# Fitting an antibody to an MmcQ/YjbR family protein

A surface that mixes nonpolar side chains with charges of both signs poses a double problem: a binder must cover the former without stranding the latter. This site on a bacterial MmcQ/YjbR family DNA-binding protein spreads that mixture across strands and loops. The binder is an antibody Fv. Structures and binding changes alike are computed for each variant, not measured.

Target: MTLLQDVLDHARRLPGVREDFPFDFETLTLKVGGKIFLLTSLRADPVRLNLKCDPERALELRARYPDHVLPGYHMNKRHWNTLVLDGTLPRALVEELIDHSYARVLAGLPRRVRAALARGVEEGEAE

Starting binder: VH: EVQLVQSGAEVKKPGSSVKVSCKASGGSFSIHAISWVRQAPGQGLEWMGGIDPAFDFINYAQKFQGRVTITADESTSTAYMELSSLRSEDTAVYYCAREDGFFDPALASWGQGTLVTVSS VL: NFMLTQPHSVSESPGKTVTISCTRSSGSSRGNDFYWYQQRPGSAPTTVIYRNNERPSGVPDRFSGSIDSSSNSASLTISGLKTEDEADYYCQSSDEVLNPVVFGGGTKLTVL

Modelled complex:
């Protein structure tokens, strides 16, 4: 319980983050610039966190943590990992992987969208 | 409840292309993945590829890489699969199928199938 | 390459129990669940088991799924066989990197 809240609070503090439930009320998504960078089921036990990752790094993480970093659920297994949050993965690693996912999604946004997000942060719109 | 309705049967010549449509009604089109699966006469199911609009991602099975193109039109809630350089071995029923939820990637809703016959 | 192997056919009498196996040829079963589909002649497939052992709403409880990590395999078990269970059955899983959807070759179930 506390670990999920802590890592979600970390993710929510990232610039321009919006929370949404686009699939059902038990599937939480966090978006930047309208694109998902974090997805979790509030119902699962242990909680699973889905994050975007560079393909080469994703393979390395799965090899290093074979029981806790899994291929993503959907057809996007090349660019997404599923993290099993049973307390084994260090919190600092989970937060780093959240930052990585956010950065990968942000880098894929149109330039004007990225600029609008940067202006929103400077104007103190990150609430 | 999602309904998937596919375009009608087609007869094609070798070397040509076919484009099969899959129109969704009910539920949100723009966030659910659509897969394309074919079945040759008397044969099993074969995944060709899919489009995942929630993640702006298209994935093609290695066997079909370079011959298949999958697209979607959100304004009409329609997905498309185009297979080029057709051969007689491509004669099959082509299905579209959709997931109903993110954490259940089973192909829960299936179209009725589109028979594509490739003959000279 | 990654393959899912099923028996070509199985048969059993009404009221009995049948088990259909699905064996992964290579790779790990780490995070790669198994799914099962029923297909009657002339019809599109329908899902009977998802995530190894869960049933969609409307699927009778005589359909059950299981996995065996030691043999890298899954099983579909149908008890109390009925003539309407006669169909083709496909397992599905994923390879870790290349193909998120891989089907087994299918098993024809005959109920005699």
């Amino acid at each position: 319980m506390t670990l999920l809240q802590d890592v979600l609070d970390h993710a929510r503090r990232l610039p321009g983050v919006r929370e949404d439930f686009p699939f059902d009320f038990e599937t939480l998504t966090l978006k930047v610039g309208g694109k998902i960078f974090l997805l979790t089921s509030l119902r699962a036990d242990p909680v699973r966190l889905n994050l975007k990752c560079d393909p080469e790094r994703a393979l390395e993480l799965r090899a290093r943590y074979p029981d806790h970093v899994l291929p993503g659920y959907h057809m996007n297994k090349r660019h997404w990992n599923t993290l099993v949050l049973d307390g084994t993965l260090p919190r600092a690693l989970v937060e780093e992987l959240i930052d990585h996912s956010y950065a990968r999604v942000l880098a894929g946004l149109p330039r004007r969208v990225r600029a609008a997000l940067a202006r929103g942060v400077e104007e103190g719109e990150a609430e | 409840e999602v309904q998937l309705v596919q375009s009608g049967a087609e007869v094609k010549k070798p070397g040509s292309s076919v484009k099969v449509s899959c129109k969704a009604s009910g539920g949100s089109f723009s966030i659910h993945a659509i897969s394309w699966v074919r079945q040759a006469p008397g044969q099993g199911l074969e995944w060709m590829g899919g489009i995942d609009p929630a993640f702006d991602f298209i994935n093609y099975a290695q066997k079909f890489q370079g011959r298949v193109t999958i697209t979607a039109d959100e304004s009409t809630s329609t997905a498309y699969m185009e297979l080029s350089s057709l051969r007689s071995e491509d004669t099959a029923v082509y299905y579209c199928a959709r997931e109903d939820g993110f954490f259940d990637p089973a192909l829960a809703s299936w179209g009725q199938g589109t028979l594509v016959t490739v003959s000279s | 390459n990654f393959m899912l192997t099923q028996p070509h056919s199985v048969s059993e009498s009404p009221g009995k129990t049948v088990t259909i196996s699905c064996t992964r040829s290579s790779g790990s079963s780490r995070g790669n669940d198994f799914y099962w589909y029923q297909q009657r002649p002339g019809s599109a497939p329908t899902t009977v088991i998802y995530r190894n052992n869960e049933r969609p709403s409307g699927v009778p409880d005589r359909f059950s799924g299981s996995i065996d990590s030691s043999s890298n395999s899954a099983s579909l078990t149908i008890s109390g066989l009925k003539t309407e269970d006669e169909a083709d059955y496909y397992c599905q899983s994923s390879d870790e990197v290349l193909n998120p959807v891989v089907f087994g070759g299918g098993t024809k179930l005959t109920v005699l």

Numbering is sequential along each chain. Binder residues are marked VH or VL, and unmarked residues are the target's. Initially, VH Phe55, Phe57, Phe102 and Phe103 supply most of the packing. Each step mutates the incumbent, the best design so far.

## 1. VH I34W/VL P100W

VH Ile34, in CDR-H1, has no consistent target contact, and VL Pro100, in CDR-L3, only grazes His74. The predicted consequence of placing tryptophan at both is weakened binding. The variant cannot be placed reliably on the target. Two indole rings may be too bulky, but their effects cannot be separated.

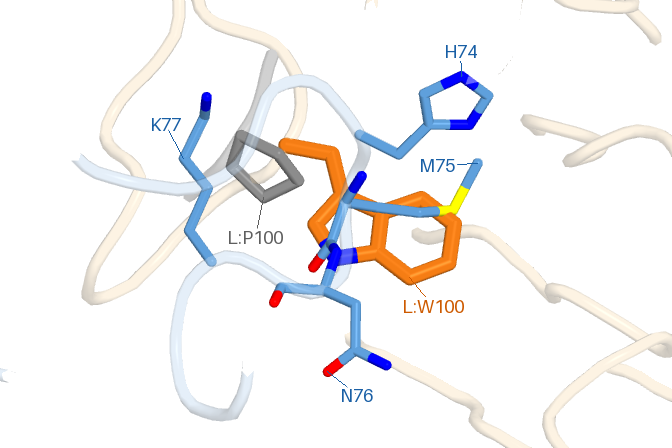
VL P100W is overlaid on the earlier pose near His74, Met75, Asn76 and Lys77, with the old side chain gray, the new one orange and target residues blue. Dashes in these pictures mark polar contacts in a single prediction; the text follows the consensus of the predictions, so the two can differ.

## 2. VL R51Y/V97I

VL Arg51, in CDR-L2, lies near the like charge of Arg43, while VL Val97, in CDR-L3, has no regular partner. If both mutations are made, binding is expected to be poorer. No dependable binding geometry emerges, so contacts cannot explain the loss.

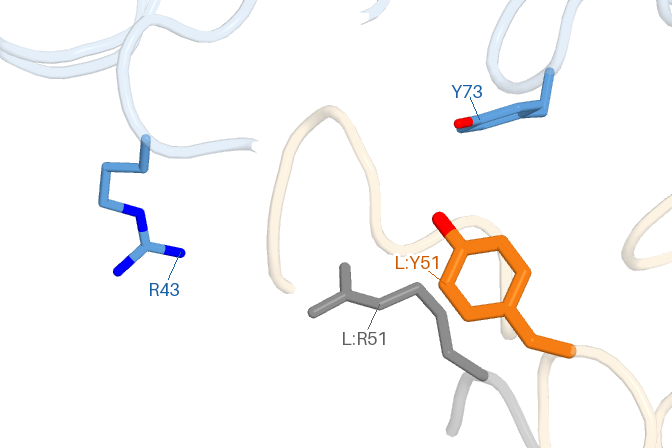
VL R51Y is shown with Arg43 and Tyr73.

## 3. VL R51Q/P100M

Neutral glutamine replaces VL Arg51 near Arg43, and flexible methionine replaces VL Pro100 at the edge of His74. The computed call: worse. The binding orientation is again uncertain. Removing an apparent repulsion is not enough in either pairing, and the starting design remains the incumbent.

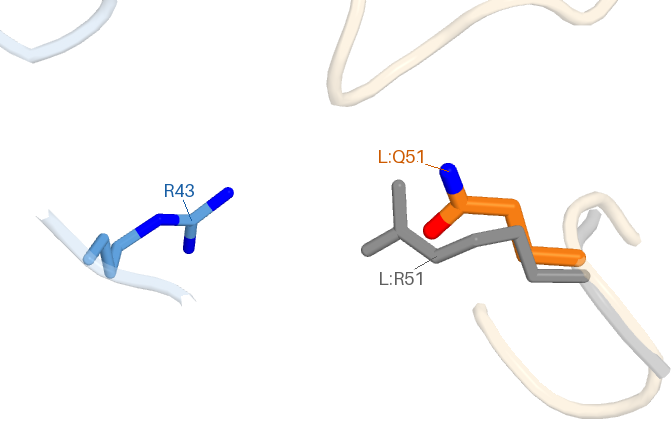
VL R51Q is overlaid on the earlier pose beside Arg43.

## 4. VL D33Y

VL Asp33, in CDR-L1, makes no lasting contact with the target. Think of its replacement by tyrosine as a large upgrade to predicted binding.

VL Tyr33 hydrogen-bonds to Glu26 and lies against both Glu26 and Arg43. A neutral phenol plausibly suits this mixed-charge patch, offering a hydroxyl to the acid and a flat face to both side chains. The binder shifts: VH Phe55 reaches Phe23 and VH Asp56 hydrogen-bonds to Asn76, while VH Ile31 leaves Pro22 and Phe23. The mutation is carried forward.

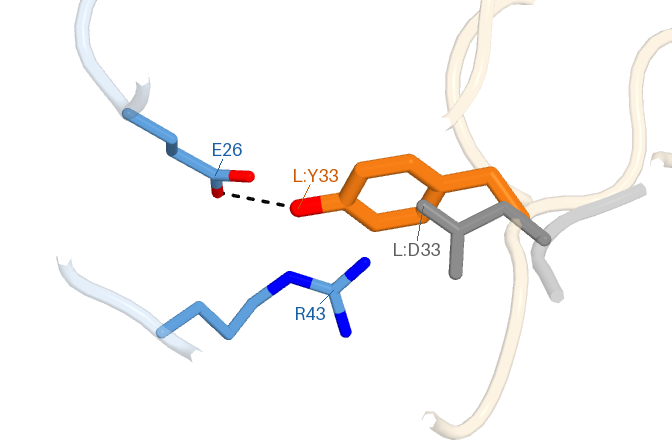
VL D33Y is shown with Glu26 and Arg43, the old binder overlaid on the new pose.

## 5. VH G101R

VH Gly101, in CDR-H3, shares a backbone-to-backbone hydrogen bond with Phe23. The predicted binding call for arginine here is a loss.

VH Arg101 rests against Asp24 and forms a salt bridge with Glu26, but the binder moves. VH Asp104 loses its salt bridge with Arg43, and VH Asp56 a hydrogen bond to Asn76. In this incumbent, accommodating the side chain seems to cost more than it returns.

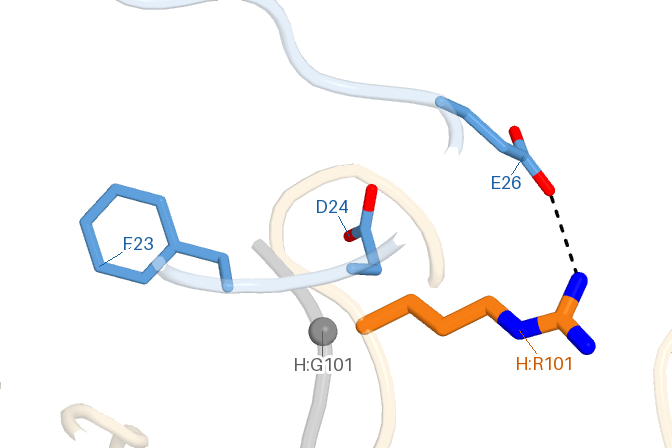
VH G101R is shown with Phe23, Asp24 and Glu26.

## 6. VH G101Y

Tyrosine now replaces the glycine bonded to the Phe23 backbone. The VH G101Y variant is predicted to lose a great deal of affinity. It adopts no trustworthy pose, perhaps because the close approach of the backbones leaves little room for a rigid ring.

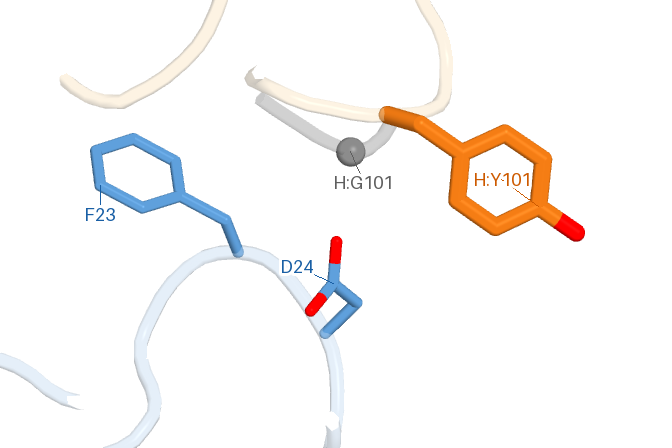
VH G101Y is shown with Phe23 and Asp24.

## 7. VH F103M

VH Phe103, in CDR-H3, lies against Thr27, Thr40, Ser41 and Tyr73, and its backbone hydrogen-bonds to Tyr73. The modelled consequence of methionine here is greatly weakened binding. The complex is poorly defined. Methionine is nonpolar too, so these strands probably need the breadth and rigidity of a ring.

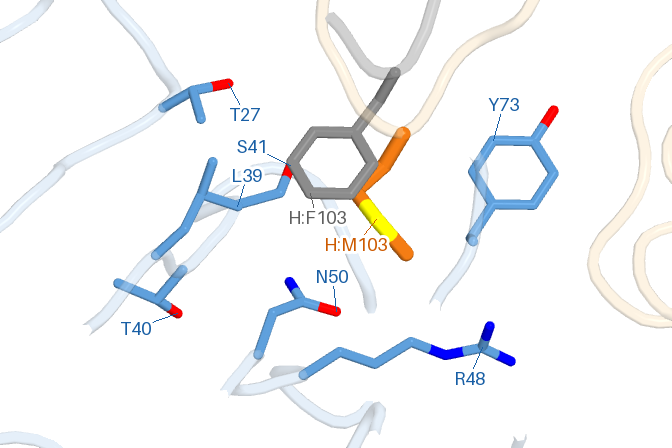
VH F103M is shown among Thr27, Leu39, Thr40, Ser41, Arg48, Asn50 and Tyr73.

## 8. VH I31N/G101R

VH Ile31, in CDR-H1, no longer holds the target, while VH Gly101 bonds to the Phe23 backbone. If both are mutated, binding is expected to be far poorer.

VH Asn31 hydrogen-bonds to the Pro22 backbone and touches Phe23. VH Arg101 pairs with Glu26 but approaches positive Arg43, which loses its salt bridge to VH Asp104. The VH Phe103 backbone also releases Tyr73. These costs appear to outweigh the new bonds.

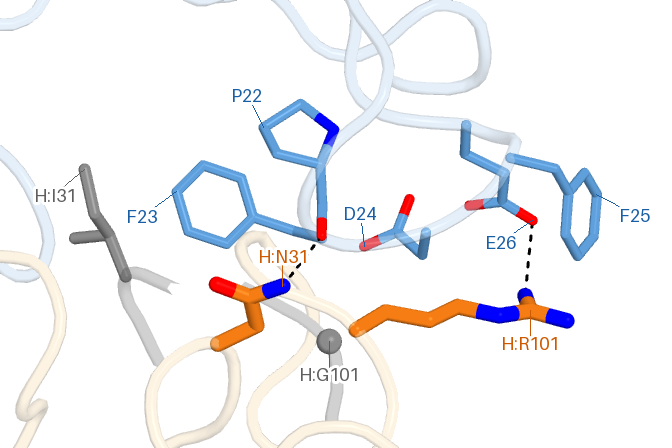
VH I31N/G101R is shown with Pro22, Phe23, Asp24, Phe25 and Glu26.

## 9. VH D52R/G101I

Arginine replaces VH Asp52, a CDR-H2 residue without a stable target partner, and isoleucine replaces the glycine bonded to Phe23. The computed call: worse.

VH Arg52 hydrogen-bonds to His74, and VH Ile101 meets Arg43 and Ala44. The binder repositions, parting VH Phe55 from Ile36 and VH Asp56 from Asn76. That disruption may explain the loss, though neither mutation can be blamed alone.

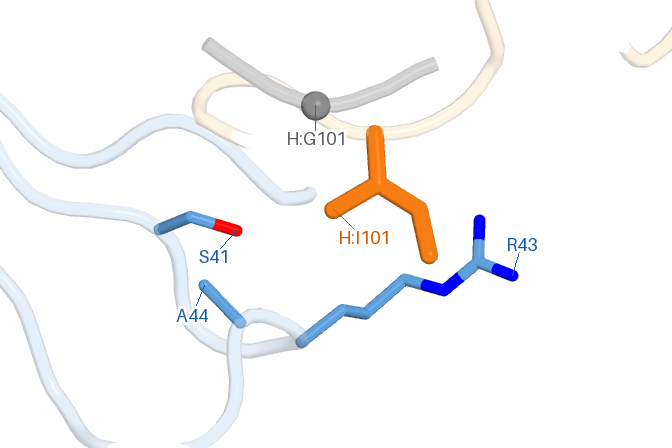
VH G101I is shown with Ser41, Arg43 and Ala44, the old binder overlaid on the new pose.

## 10. VH F103W

Tryptophan enlarges the ring that covers Thr27, Thr40, Ser41 and Tyr73. Think of it as neutral for predicted binding.

VH Trp103 keeps much of that packing, reaches Leu39 and Arg48, and hydrogen-bonds to Thr27. A shift brings VH Phe29 onto the Phe23 loop but breaks the bonds between VH Asp56 and Asn76. Gains and losses seem to cancel, and the incumbent keeps phenylalanine.

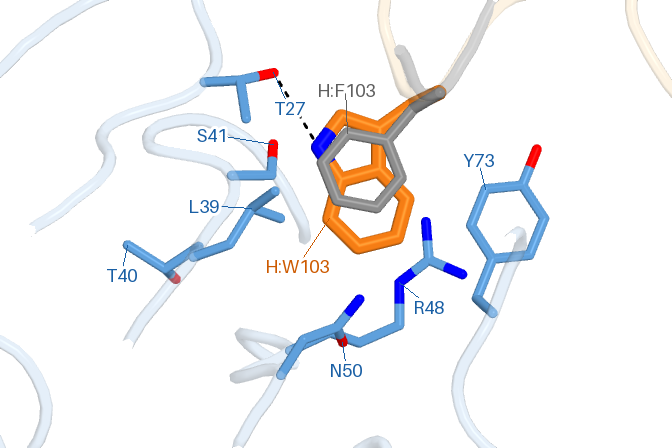
VH F103W is shown among Thr27, Leu39, Thr40, Ser41, Arg48, Asn50 and Tyr73.

## 11. VL R30E

VL Arg30, in CDR-L1, hydrogen-bonds through its backbone to Arg43, despite their like charges. The predicted binding call for reversing its charge is a loss.

VL Glu30 finds no lasting partner. Arg43 loses its links to VH Asp104 and VL Gly31, and VL Tyr33 loses its hydrogen bond to Glu26. The surrounding polar network apparently matters more than one repulsion.

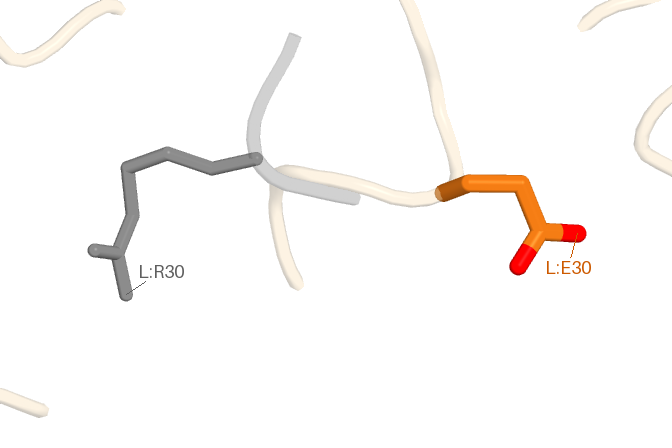
VL R30E is shown with the old binder overlaid on the new pose and no target residue near enough to draw.

## 12. VH I31N/D52M

Neither VH Ile31 nor VH Asp52 consistently touches the target in the incumbent. The VH I31N/D52M variant is predicted to gain affinity.

VH Asn31 bonds to the Pro22 backbone and touches Phe23, while VH Met52 spans Phe23 and His74. A pliable nonpolar chain plausibly suits those rings better than a carboxylate does. The pose adjusts, bringing VH Phe57 onto Lys77 and VH Phe103 onto Arg48 and Asn50, although hydrogen bonds to Asn76 and Tyr73 are lost. Both mutations enter the incumbent.

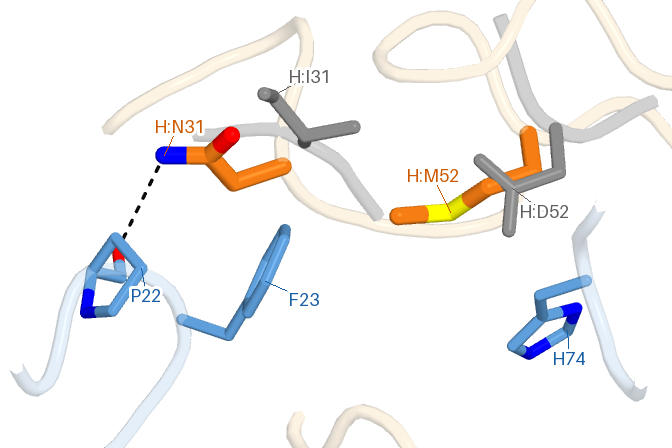
VH I31N/D52M is shown with Pro22, Phe23 and His74, the old binder overlaid on the new pose.

## 13. VH N31S

Serine shortens VH Asn31, which engages the Pro22 backbone and Phe23. The predicted consequence is preserved binding. VH Ser31 still touches Phe23 but lacks the hydrogen bond, suggesting that this bond contributes little. The incumbent retains asparagine.

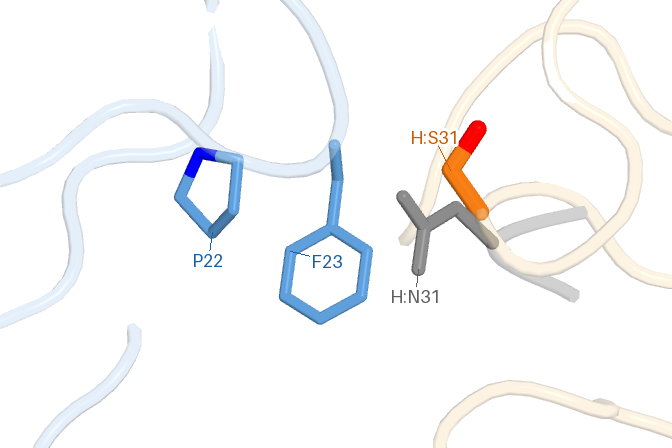
VH N31S is shown with Pro22 and Phe23.

## 14. VH G101R

In the present incumbent, VH Gly101 merely brushes Asp24. If arginine is introduced now, binding is expected to be better.

VH Arg101 lies along Asp24, Phe25 and Glu26, forming a salt bridge with the last, and VH His32 gains a hydrogen bond to the Phe23 backbone. Unlike in step 5, no contacts are lost elsewhere, so the adjusted pose probably has room for arginine. This variant differs from that of step 8 only by VH D52M, which points to the methionine as the enabling change. The arginine is carried forward.

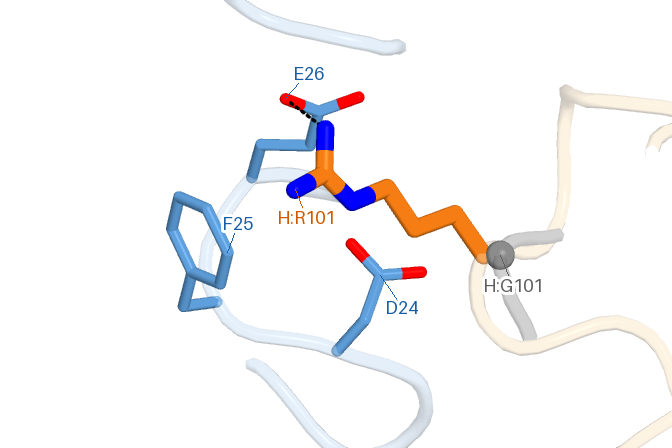
VH G101R is shown with Asp24, Phe25 and Glu26.

## 15. VH F102I/VL R51N

VH Phe102, in CDR-H3, contacts Phe23, Thr27, Leu39 and His74, and its backbone bonds to Asp24 and His74. VL Arg51, still near Arg43, now forms a salt bridge with Glu26. The computed call for replacing both: far worse. No reliable complex results. Losing the ring, the ion pair or both could be responsible.

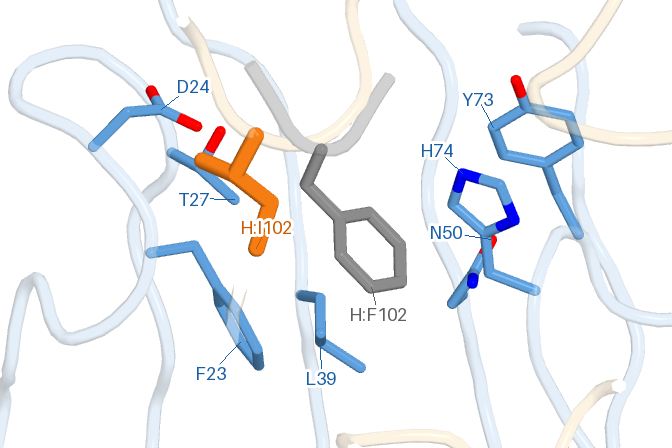
VH F102I is overlaid on the earlier pose among Phe23, Asp24, Thr27, Leu39, Asn50, Tyr73 and His74.

## 16. VL N32Q

VL Asn32, in CDR-L1, makes only glancing contact with Arg48. Think of the longer glutamine as neutral for modelled binding. It too just skims Arg48, so its extra reach seems to add little. Elsewhere VH Phe102 gains Met75 and VL Val97 loses Leu70. The incumbent stands.

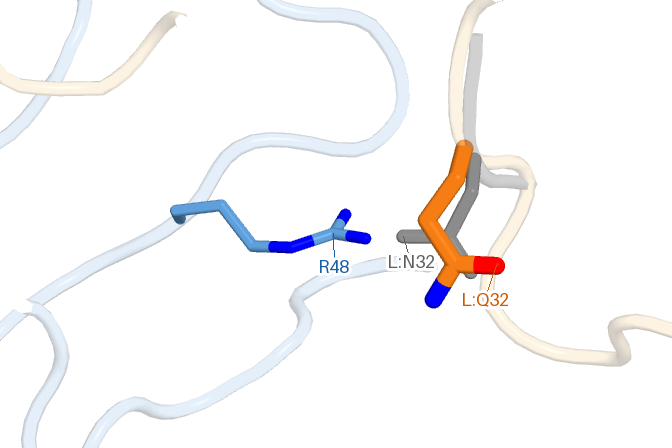
VL N32Q is shown beside Arg48.

## 17. VH F102N

Small, polar asparagine replaces the ring seated among Phe23, Thr27, Leu39 and His74. The predicted binding call is a large loss. The variant has no well-defined placement, presumably because an amide cannot cover this largely nonpolar patch. Here the loss traces to VH position 102 alone.

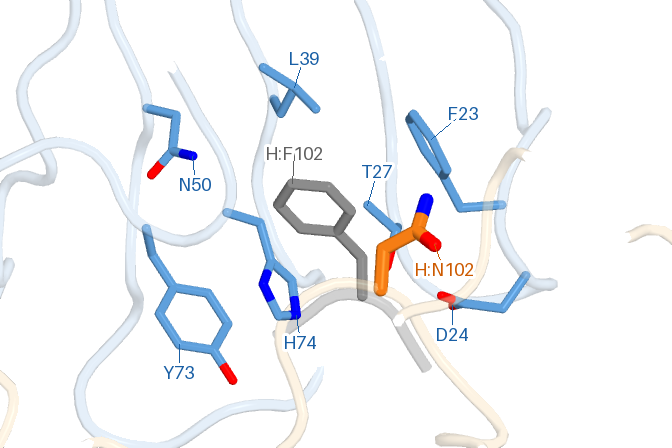
VH F102N is overlaid on the earlier pose among Phe23, Asp24, Thr27, Leu39, Asn50, Tyr73 and His74.

## What the target asks of a binder

The best design is that of step 14, combining VH I31N/D52M/G101R with VL D33Y. It is predicted to bind far better than the start, and its interface is modelled with confidence.

Final binder: VH: EVQLVQSGAEVKKPGSSVKVSCKASGGSFSNHAISWVRQAPGQGLEWMGGIMPAFDFINYAQKFQGRVTITADESTSTAYMELSSLRSEDTAVYYCAREDRFFDPALASWGQGTLVTVSS VL: NFMLTQPHSVSESPGKTVTISCTRSSGSSRGNYFYWYQQRPGSAPTTVIYRNNERPSGVPDRFSGSIDSSSNSASLTISGLKTEDEADYYCQSSDEVLNPVVFGGGTKLTVL

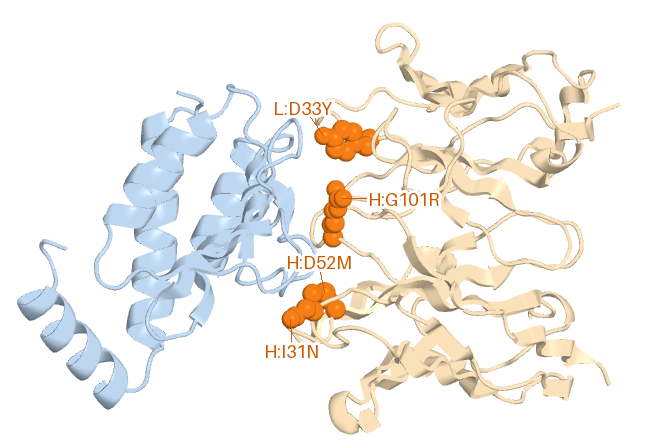
The final complex shows the target in pale blue, the binder in pale orange and the side chains that differ from the start as orange spheres.

The predictions favor an aromatic core: phenylalanine at VH 102 against Phe23, Leu39 and His74, and phenylalanine or tryptophan at VH 103 over the strands. VH Phe55 and Phe57, never varied, extend the packing to Met75, and methionine at VH 52 links Phe23 with His74.

Around this core, they favor tyrosine at VL 33, which ends up bonded to the Asp45 backbone, and arginine at VL 30, which ends up paired with Asp67. Arginine at VH 101 complements acidic Asp24 and Glu26, but helps only in the design containing VH Met52. VH 31 accepts asparagine or serine, and VL 32 either amide.

The predictions disfavor removing the CDR-H3 rings, or adding bulk at VH 101 while its backbone holds Phe23. They also discourage replacing an arginine merely because it lies near Arg43, although VL Arg51 is only ever changed alongside another residue. A new contact tends to pay when it costs the rest of the interface little.